The target was Ribonuclease 3 from Peptoniphilaceae, possibly a single domain of it, with the sequence: MDFTILEEKIGIHFKDKSLLEAAFTHKTYAKEHNTNSYERLEFLGDSVLNFIVGDYLFHRGRYNEGMLTKYRSAFVREKSLKRAARDLNLSDFLLMGTELRRDEKYNVQIDDLYEALVAAIYLDRGFESAKYFVEKTLLQYDVTIDDDYKSRVQEIMQKRYRDNVLSYTTHEINPAALGNEDRFEAEVWISGKRLAAGRGRNKKSAENSAAEALIEKIDHGEV

The starting minibinder had the sequence: QRELTRDEFLVMMARELLEAARRAGPASKPRFRRLLMFFLGQAKEEESREAIRRVIEALDRAFS

Modelled complex:
């Protein structure tokens, strides 16, 4: 596999190309070729990534332990890493064993490739190069912790609709709901138009879910 | 809630790293140790440095 296109895309050129290859080597390919797979790199990559994100947050704000954990988790959760991996087309470089390449039903966990790549960059080029990569490819995304979805959506919509204010309506959809079952549905509105809806066990959860759904629509160009 | 200091964050991350190293297995031990040494170099307070040294000692004893 020639990784030159990837190196040019990310602006990082490896001294040890075998580290880069290992980050994209599935265990089935590693077994066939007696080489290293990305699994060991992804464990290290998870640790390096979490430190980079935490360090980034320390330089940009003041957080108690709970808030730091929430924001750090938001950046490094599976869907964030999958988004970064998709935007980089990391699956295009995956080395799979012969039988696995023929399996049309196999789903690659591309978030694992992102973590392995972070580890490979760290090992080959050091912390500052890994930080640069993560800042460029992951930390540019807007993230929201559960309690901030409403605030984030308000900020986005204020940039688009200066004179309009978001409003939420909530109604009880299941008065007999027990435990964590959804009991409420919330709708988020602007100027009499329903933009999105969400459900939750209480009004707050339902409104947060509606705000999250609106962010997803905005990200996909539907609003 | 008290603001988390950077040294406290480093200690927290070192402990998480030890758990990750245990899951990764003995072959990854030198690479995880390298990252722990980097954390140690970043810590300023002696209490935090000592806590990270204890994590390194725990890693060194793992898989024995």
């Amino acid at each position: 596999m020639d990784f030159t296109i990837l190196e040019e895309k990310i602006g990082i050129h490896f001294k040890d190309k075998s580290l880069l290859e290992a980050a994209f080597t599935h265990k089935t390919y590693a077994k066939e070729h007696n080489t290293n797979s990305y699994e060991r790199l992804e464990f290290l990559g998870d640790s390096v990534l979490n430190f980079i994100v935490g360090d980034y947050l320390f330089h940009r704000g003041r957080y108690n332990e709970g808030m730091l954990t929430k924001y750090r988790s938001a950046f490094v959760r599976e869907k964030s890493l999958k988004r970064a991996a998709r935007d980089l087309n990391l699956s295009d470089f995956l080395l799979m064993g012969t039988e696995l390449r023929r399996d049309e039903k196999y789903n690659v966990q591309i978030d694992d490739l992102y973590e392995a790549l972070v580890a490979a960059i760290y090992l080959d080029r050091g912390f500052e190069s890994a930080k640069y990569f993560v800042e460029k490819t992951l930390l540019q995304y807007d993230v929201t912790i559960d309690d901030d979805y409403k605030s984030r959506v308000q900020e986005i919509m204020q940039k688009r609709y200066r004179d309009n204010v978001l409003s939420y309506t909530t109604h009880e959809i299941n008065p007999a709901a027990l435990g964590n079952e959804d009991r409420f549905e919330a709708e988020v509105w602007i100027s009499g138009k329903r933009l999105a809806a969400g459900r939750g066990r209480n009004k707050k959860s339902a409104e947060n879910s509606a705000a999250e759904a609106l962010i997803e629509k905005i990200d996909h160009g539907e609003v | 809630q008290r603001e988390l200091t950077r040294d406290e964050f480093l200690v927290m991350m070192a402990r998480e790293l030890l758990e990750a190293a245990r899951r990764a297995g003995p072959a990854s031990k030198p690479r995880f140790r390298r990252l722990l040494m980097f954390f140690l170099g970043q810590a300023k307070e002696e209490e935090s440095r000592e806590a990270i040294r204890r994590v390194i000692e725990a890693l060194d004893r793992a898989f024995s």

All structures and effects described here were predicted, and none was measured.

The first mutant combined E16L in the binder's first helix with R31H in its second, and it scored far below the starting sequence. E16 had formed a salt bridge with target R72, while R31 had rested against target L44 and L123. The mutant could not be placed reliably on the target, so the loss could not be traced to either change, and neither was kept.

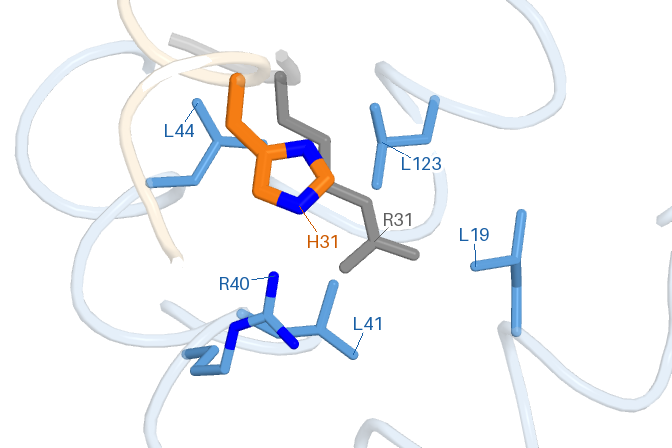
R31H is shown near target L19, R40, L41, L44 and L123, with the old side chain in gray, the new one in orange and target residues in blue. In every panel, a dashed line is a polar contact in that particular model; the text counts only contacts that most of the models share.

With R6Y, early in the first helix, computed binding went up sharply. The arginine had paired with target D55 and leaned on F58. The tyrosine hydrogen-bonded to D55 and lay against both F58 and H59, while binder M13 gained a contact with target R72. The ring probably covered this patch better, with its hydroxyl still offering the aspartate a polar partner. This mutant became the parent sequence.

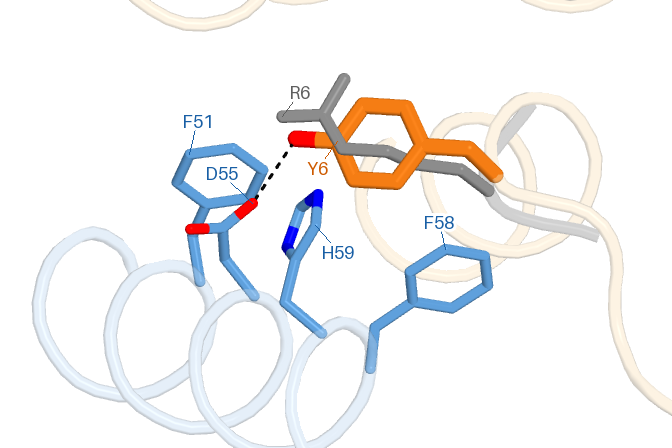
R6Y is shown beside target F51, D55, F58 and H59.

F9T, one turn along the same helix, was strongly disfavored by the calculation. The phenylalanine had nestled among target F51, G54, D55 and L68, and no dependable binding arrangement emerged without it. A glycine leaves room on a helix surface for a large side chain, and threonine was probably too short and polar to fill the space over G54.

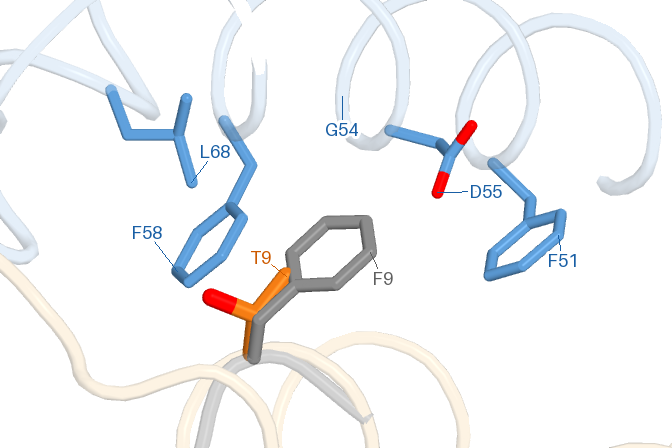
F9T is overlaid on the parent's pose, among target F51, G54, D55, F58 and L68.

Arginine at the same position, F9R, was far inferior to the parent sequence by the score. The binder's placement was again uncertain. Arginine has ample length, which suggested that the site between target F51 and L68 called for a nonpolar ring as well as bulk. F9 was retained.

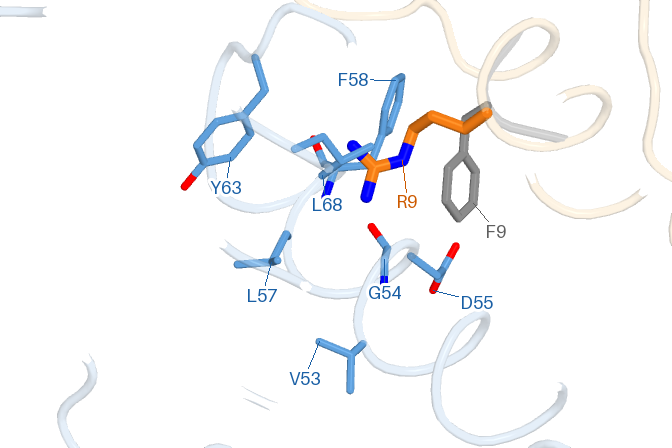
F9R is superimposed on the parent's pose, near target residues including G54, D55, F58 and L68.

Computed binding went down with E16F in the first helix. The salt bridge to target R72 gave way to contacts between the new ring and target D46, S47 and N50, and binder Q1 lost touch with target N64. A hydrophobic ring against polar side chains was presumably a poor exchange for a charge pair, and the change was dropped.

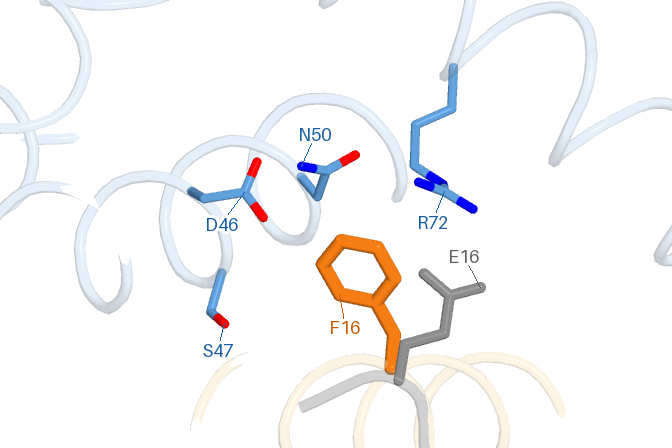
E16F is shown with target D46, S47, N50 and R72.

F38M and Q42R, a turn apart in the second helix, together scored above the parent sequence. Methionine kept the contacts that phenylalanine had made with target F51 and F127. Q42 had lacked a consistent partner, whereas R42 reached both of those rings and formed a salt bridge with target D55. That new pairing was a plausible source of the gain, although neither change was tested alone. Both were carried forward.

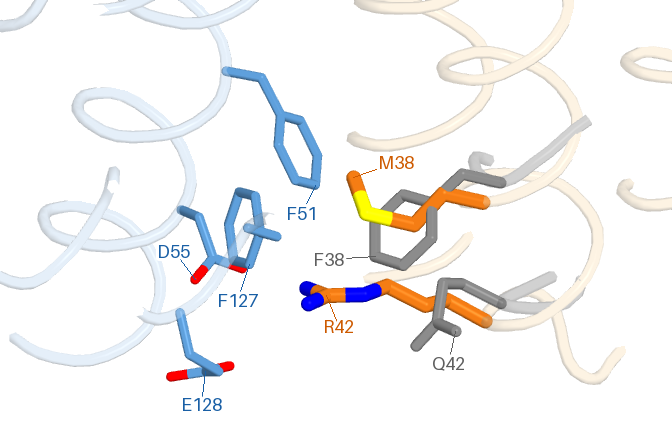
F38M and Q42R are shown with target F51, D55, F127 and E128.

L4E, in the binder's N-terminal loop, sent computed binding steeply down. L4 had made a main-chain hydrogen bond with the backbone of target Y63 and lain along N64 and E65, but the glutamate only grazed target F58. Binder F9, M12 and M13 also lost their respective contacts with target L68, E65 and R72. Repulsion from E65 may have displaced the loop and loosened the adjoining helix. The leucine stayed.

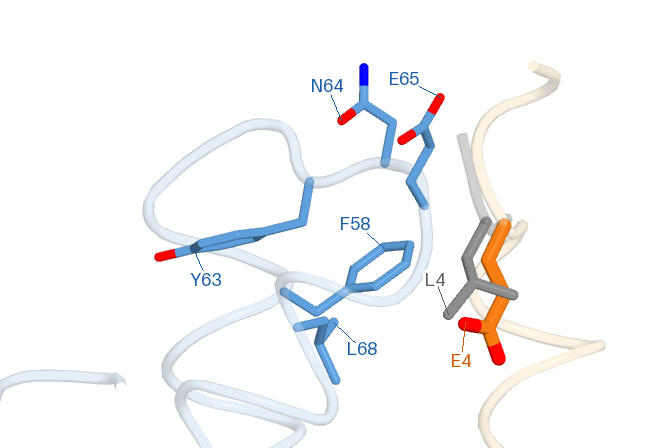
L4E is shown near target F58, Y63, N64, E65 and L68.

A mutant pairing R2Y in that loop with F9H in the first helix was heavily disfavored by the calculation. R2 had only brushed target N64, whereas F9 had occupied the site over target G54, and the mutant yielded no trustworthy complex. The earlier results at position 9 pointed to the smaller, more polar histidine, but a cost from R2Y could not be excluded. Both changes were discarded.

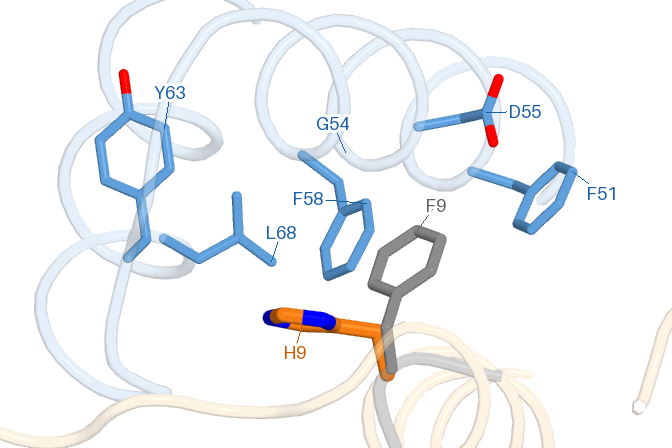
F9H is overlaid on the parent's pose, with target F51, G54, D55, F58, Y63 and L68.

E16Y and R42E, one in each interface helix, scored far below the parent sequence. Tyrosine hydrogen-bonded to target D46 and N50 in place of the salt bridge to R72. At position 42, the contacts with target F51, D55 and F127 vanished, perhaps because D55 repelled the glutamate. Elsewhere, binder R23 met target F43, while binder M13 and L35 parted from target R72 and S47. Losing both charge pairs probably outweighed the new hydrogen bonds, and the mutant was set aside.

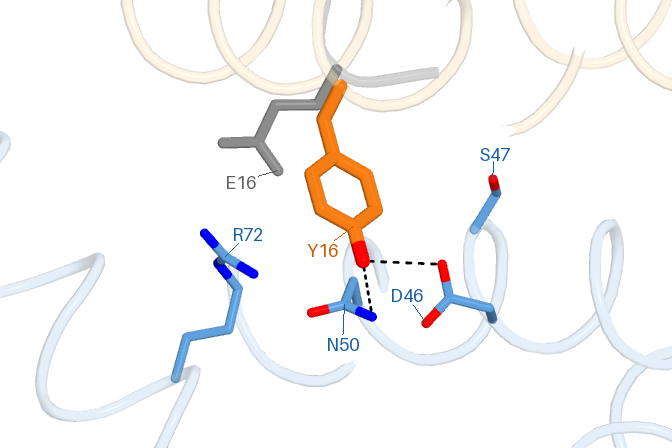
E16Y is shown beside target D46, S47, N50 and R72.

R34N, in the second helix, left computed binding about where it was. The arginine had skimmed target Y122 and L123, and the asparagine skimmed only Y122, while binder L4 lost its contact with target N64. Position 34 seemed to contribute little in this parent sequence, which was kept.

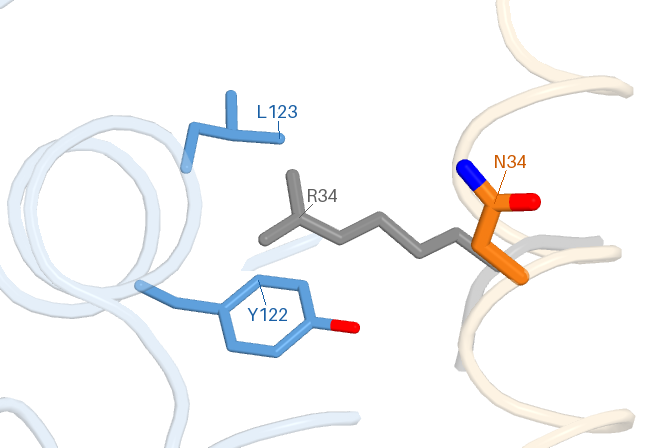
R34N is shown next to target Y122 and L123.

The loop change E3Y scored roughly level with the parent sequence. Glutamate had formed a salt bridge with target R62; tyrosine instead lay against R62 and Y63, and binder Q1 moved off target N64. The aromatic packing may have offset the lost charge pair, but the change was not adopted.

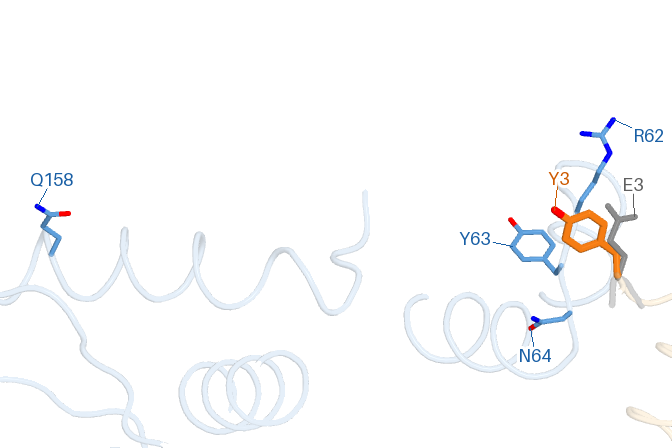
E3Y is shown with target R62, Y63, N64 and Q158.

Lysines in both interface helices, F9K and R42K, gave a mutant far inferior by the score. F9 and R42 had both touched target F51 and D55, but the new complex was too uncertain for contacts to be assigned. R42K preserved a positive charge, whereas F9K put one into a largely nonpolar site, making it the likelier cause. Neither was retained.

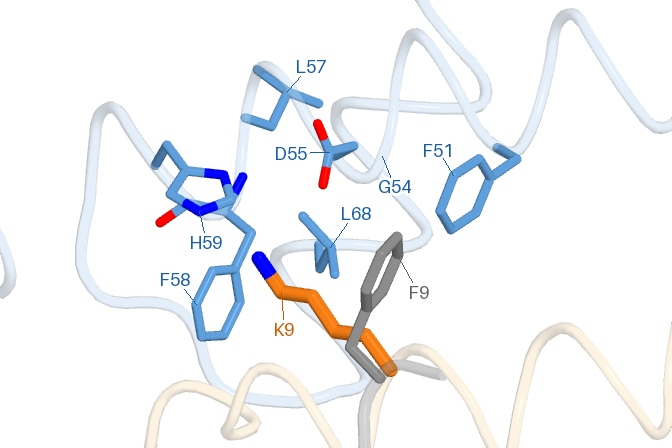
F9K is superimposed on the parent's pose, near target residues including F51, G54, D55 and L68.

E3W with T5V, both in the N-terminal loop, was neither favored nor disfavored by the calculation. Tryptophan gave up the salt bridge and spread over target R62, Y63 and M67, while binder Q1 lost target N64. Valine, like threonine, made only glancing contact with target F58. The broader contact brought no evident advantage, and the parent sequence stood.

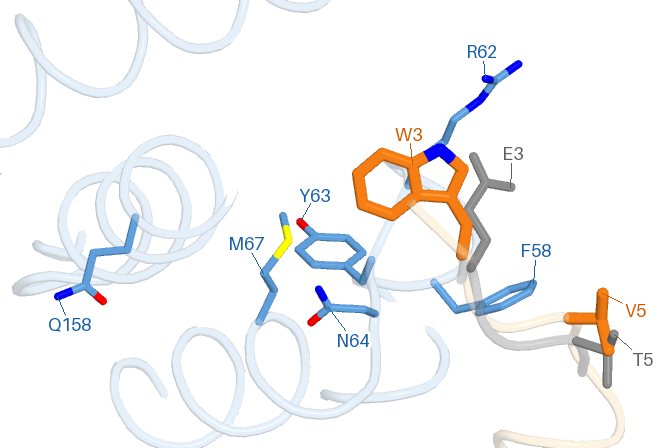
E3W and T5V are shown with target F58, R62, Y63, N64, M67 and Q158.

With E3F, computed binding was essentially unchanged. The ring rested on target R62 and Y63 in place of the salt bridge to R62. Tyrosine, tryptophan and phenylalanine thus behaved alike, suggesting that this target loop accepted a ring about as readily as an opposite charge. E3 remained.

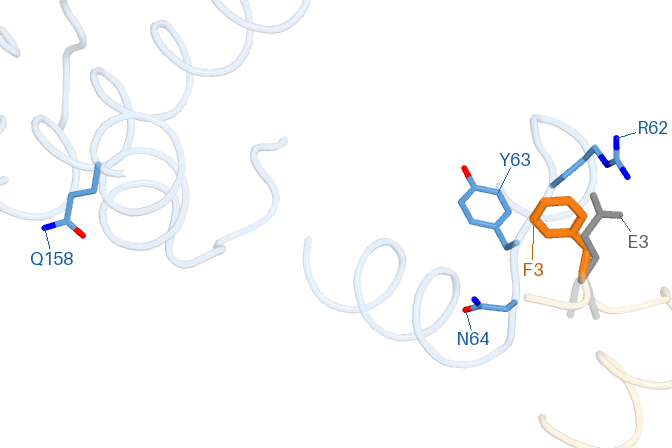
E3F is shown beside target R62, Y63, N64 and Q158.

L17A, in the first helix, was superior to the parent sequence by the score. Leucine had pressed against target S47, which alanine scarcely reached. Binder R23 gained a contact with target F43, and binder R34 hydrogen-bonded to the backbone of target Y122 and L123, although binder M13 and L35 lost target R72 and Y122. Removing bulk opposite a small polar residue may have let the helices settle more favorably. The change was kept.

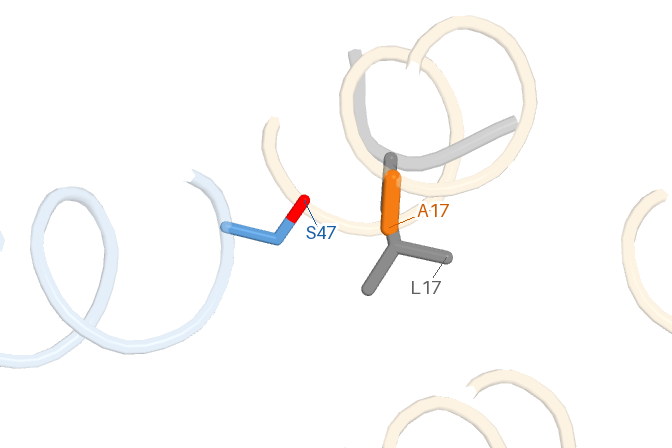
L17A is shown opposite target S47.

The best design carried R6Y, L17A, F38M and Q42R, scored far above the start and had a confidently predicted interface. Its sequence was: QRELTYDEFLVMMAREALEAARRAGPASKPRFRRLLMMFLGRAKEEESREAIRRVIEALDRAFS

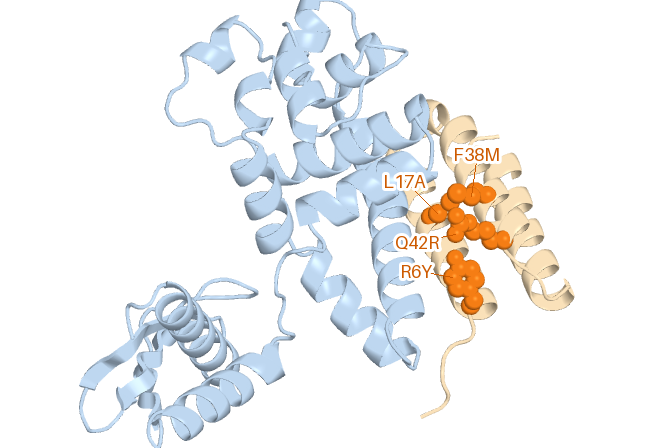
The whole final complex is shown with the target in pale blue, the binder in pale orange and the side chains that differ from the start as orange spheres.

Overall, the predictions favored a binder that covered target F51 with nonpolar side chains and paired with the charges nearby. Binder F9 appeared central, with L10, M13, M38 and F39 also surrounding F51, while binder F32 and L35 extended the interface toward target F43, L44 and V48. The preferred designs had tyrosine at position 6 and arginine at 42 (introduced with M38) facing target D55, glutamate at 16 facing target R72, leucine at 4 along the target loop, and a small side chain at 17. Position 3 tolerated aromatic rings, and position 34 tolerated asparagine, though only the L17 background was tested. The predictions argued against polar or charged replacements for F9, rings at 16 and an acidic residue at 4, and probably against an acidic residue at 42 as well.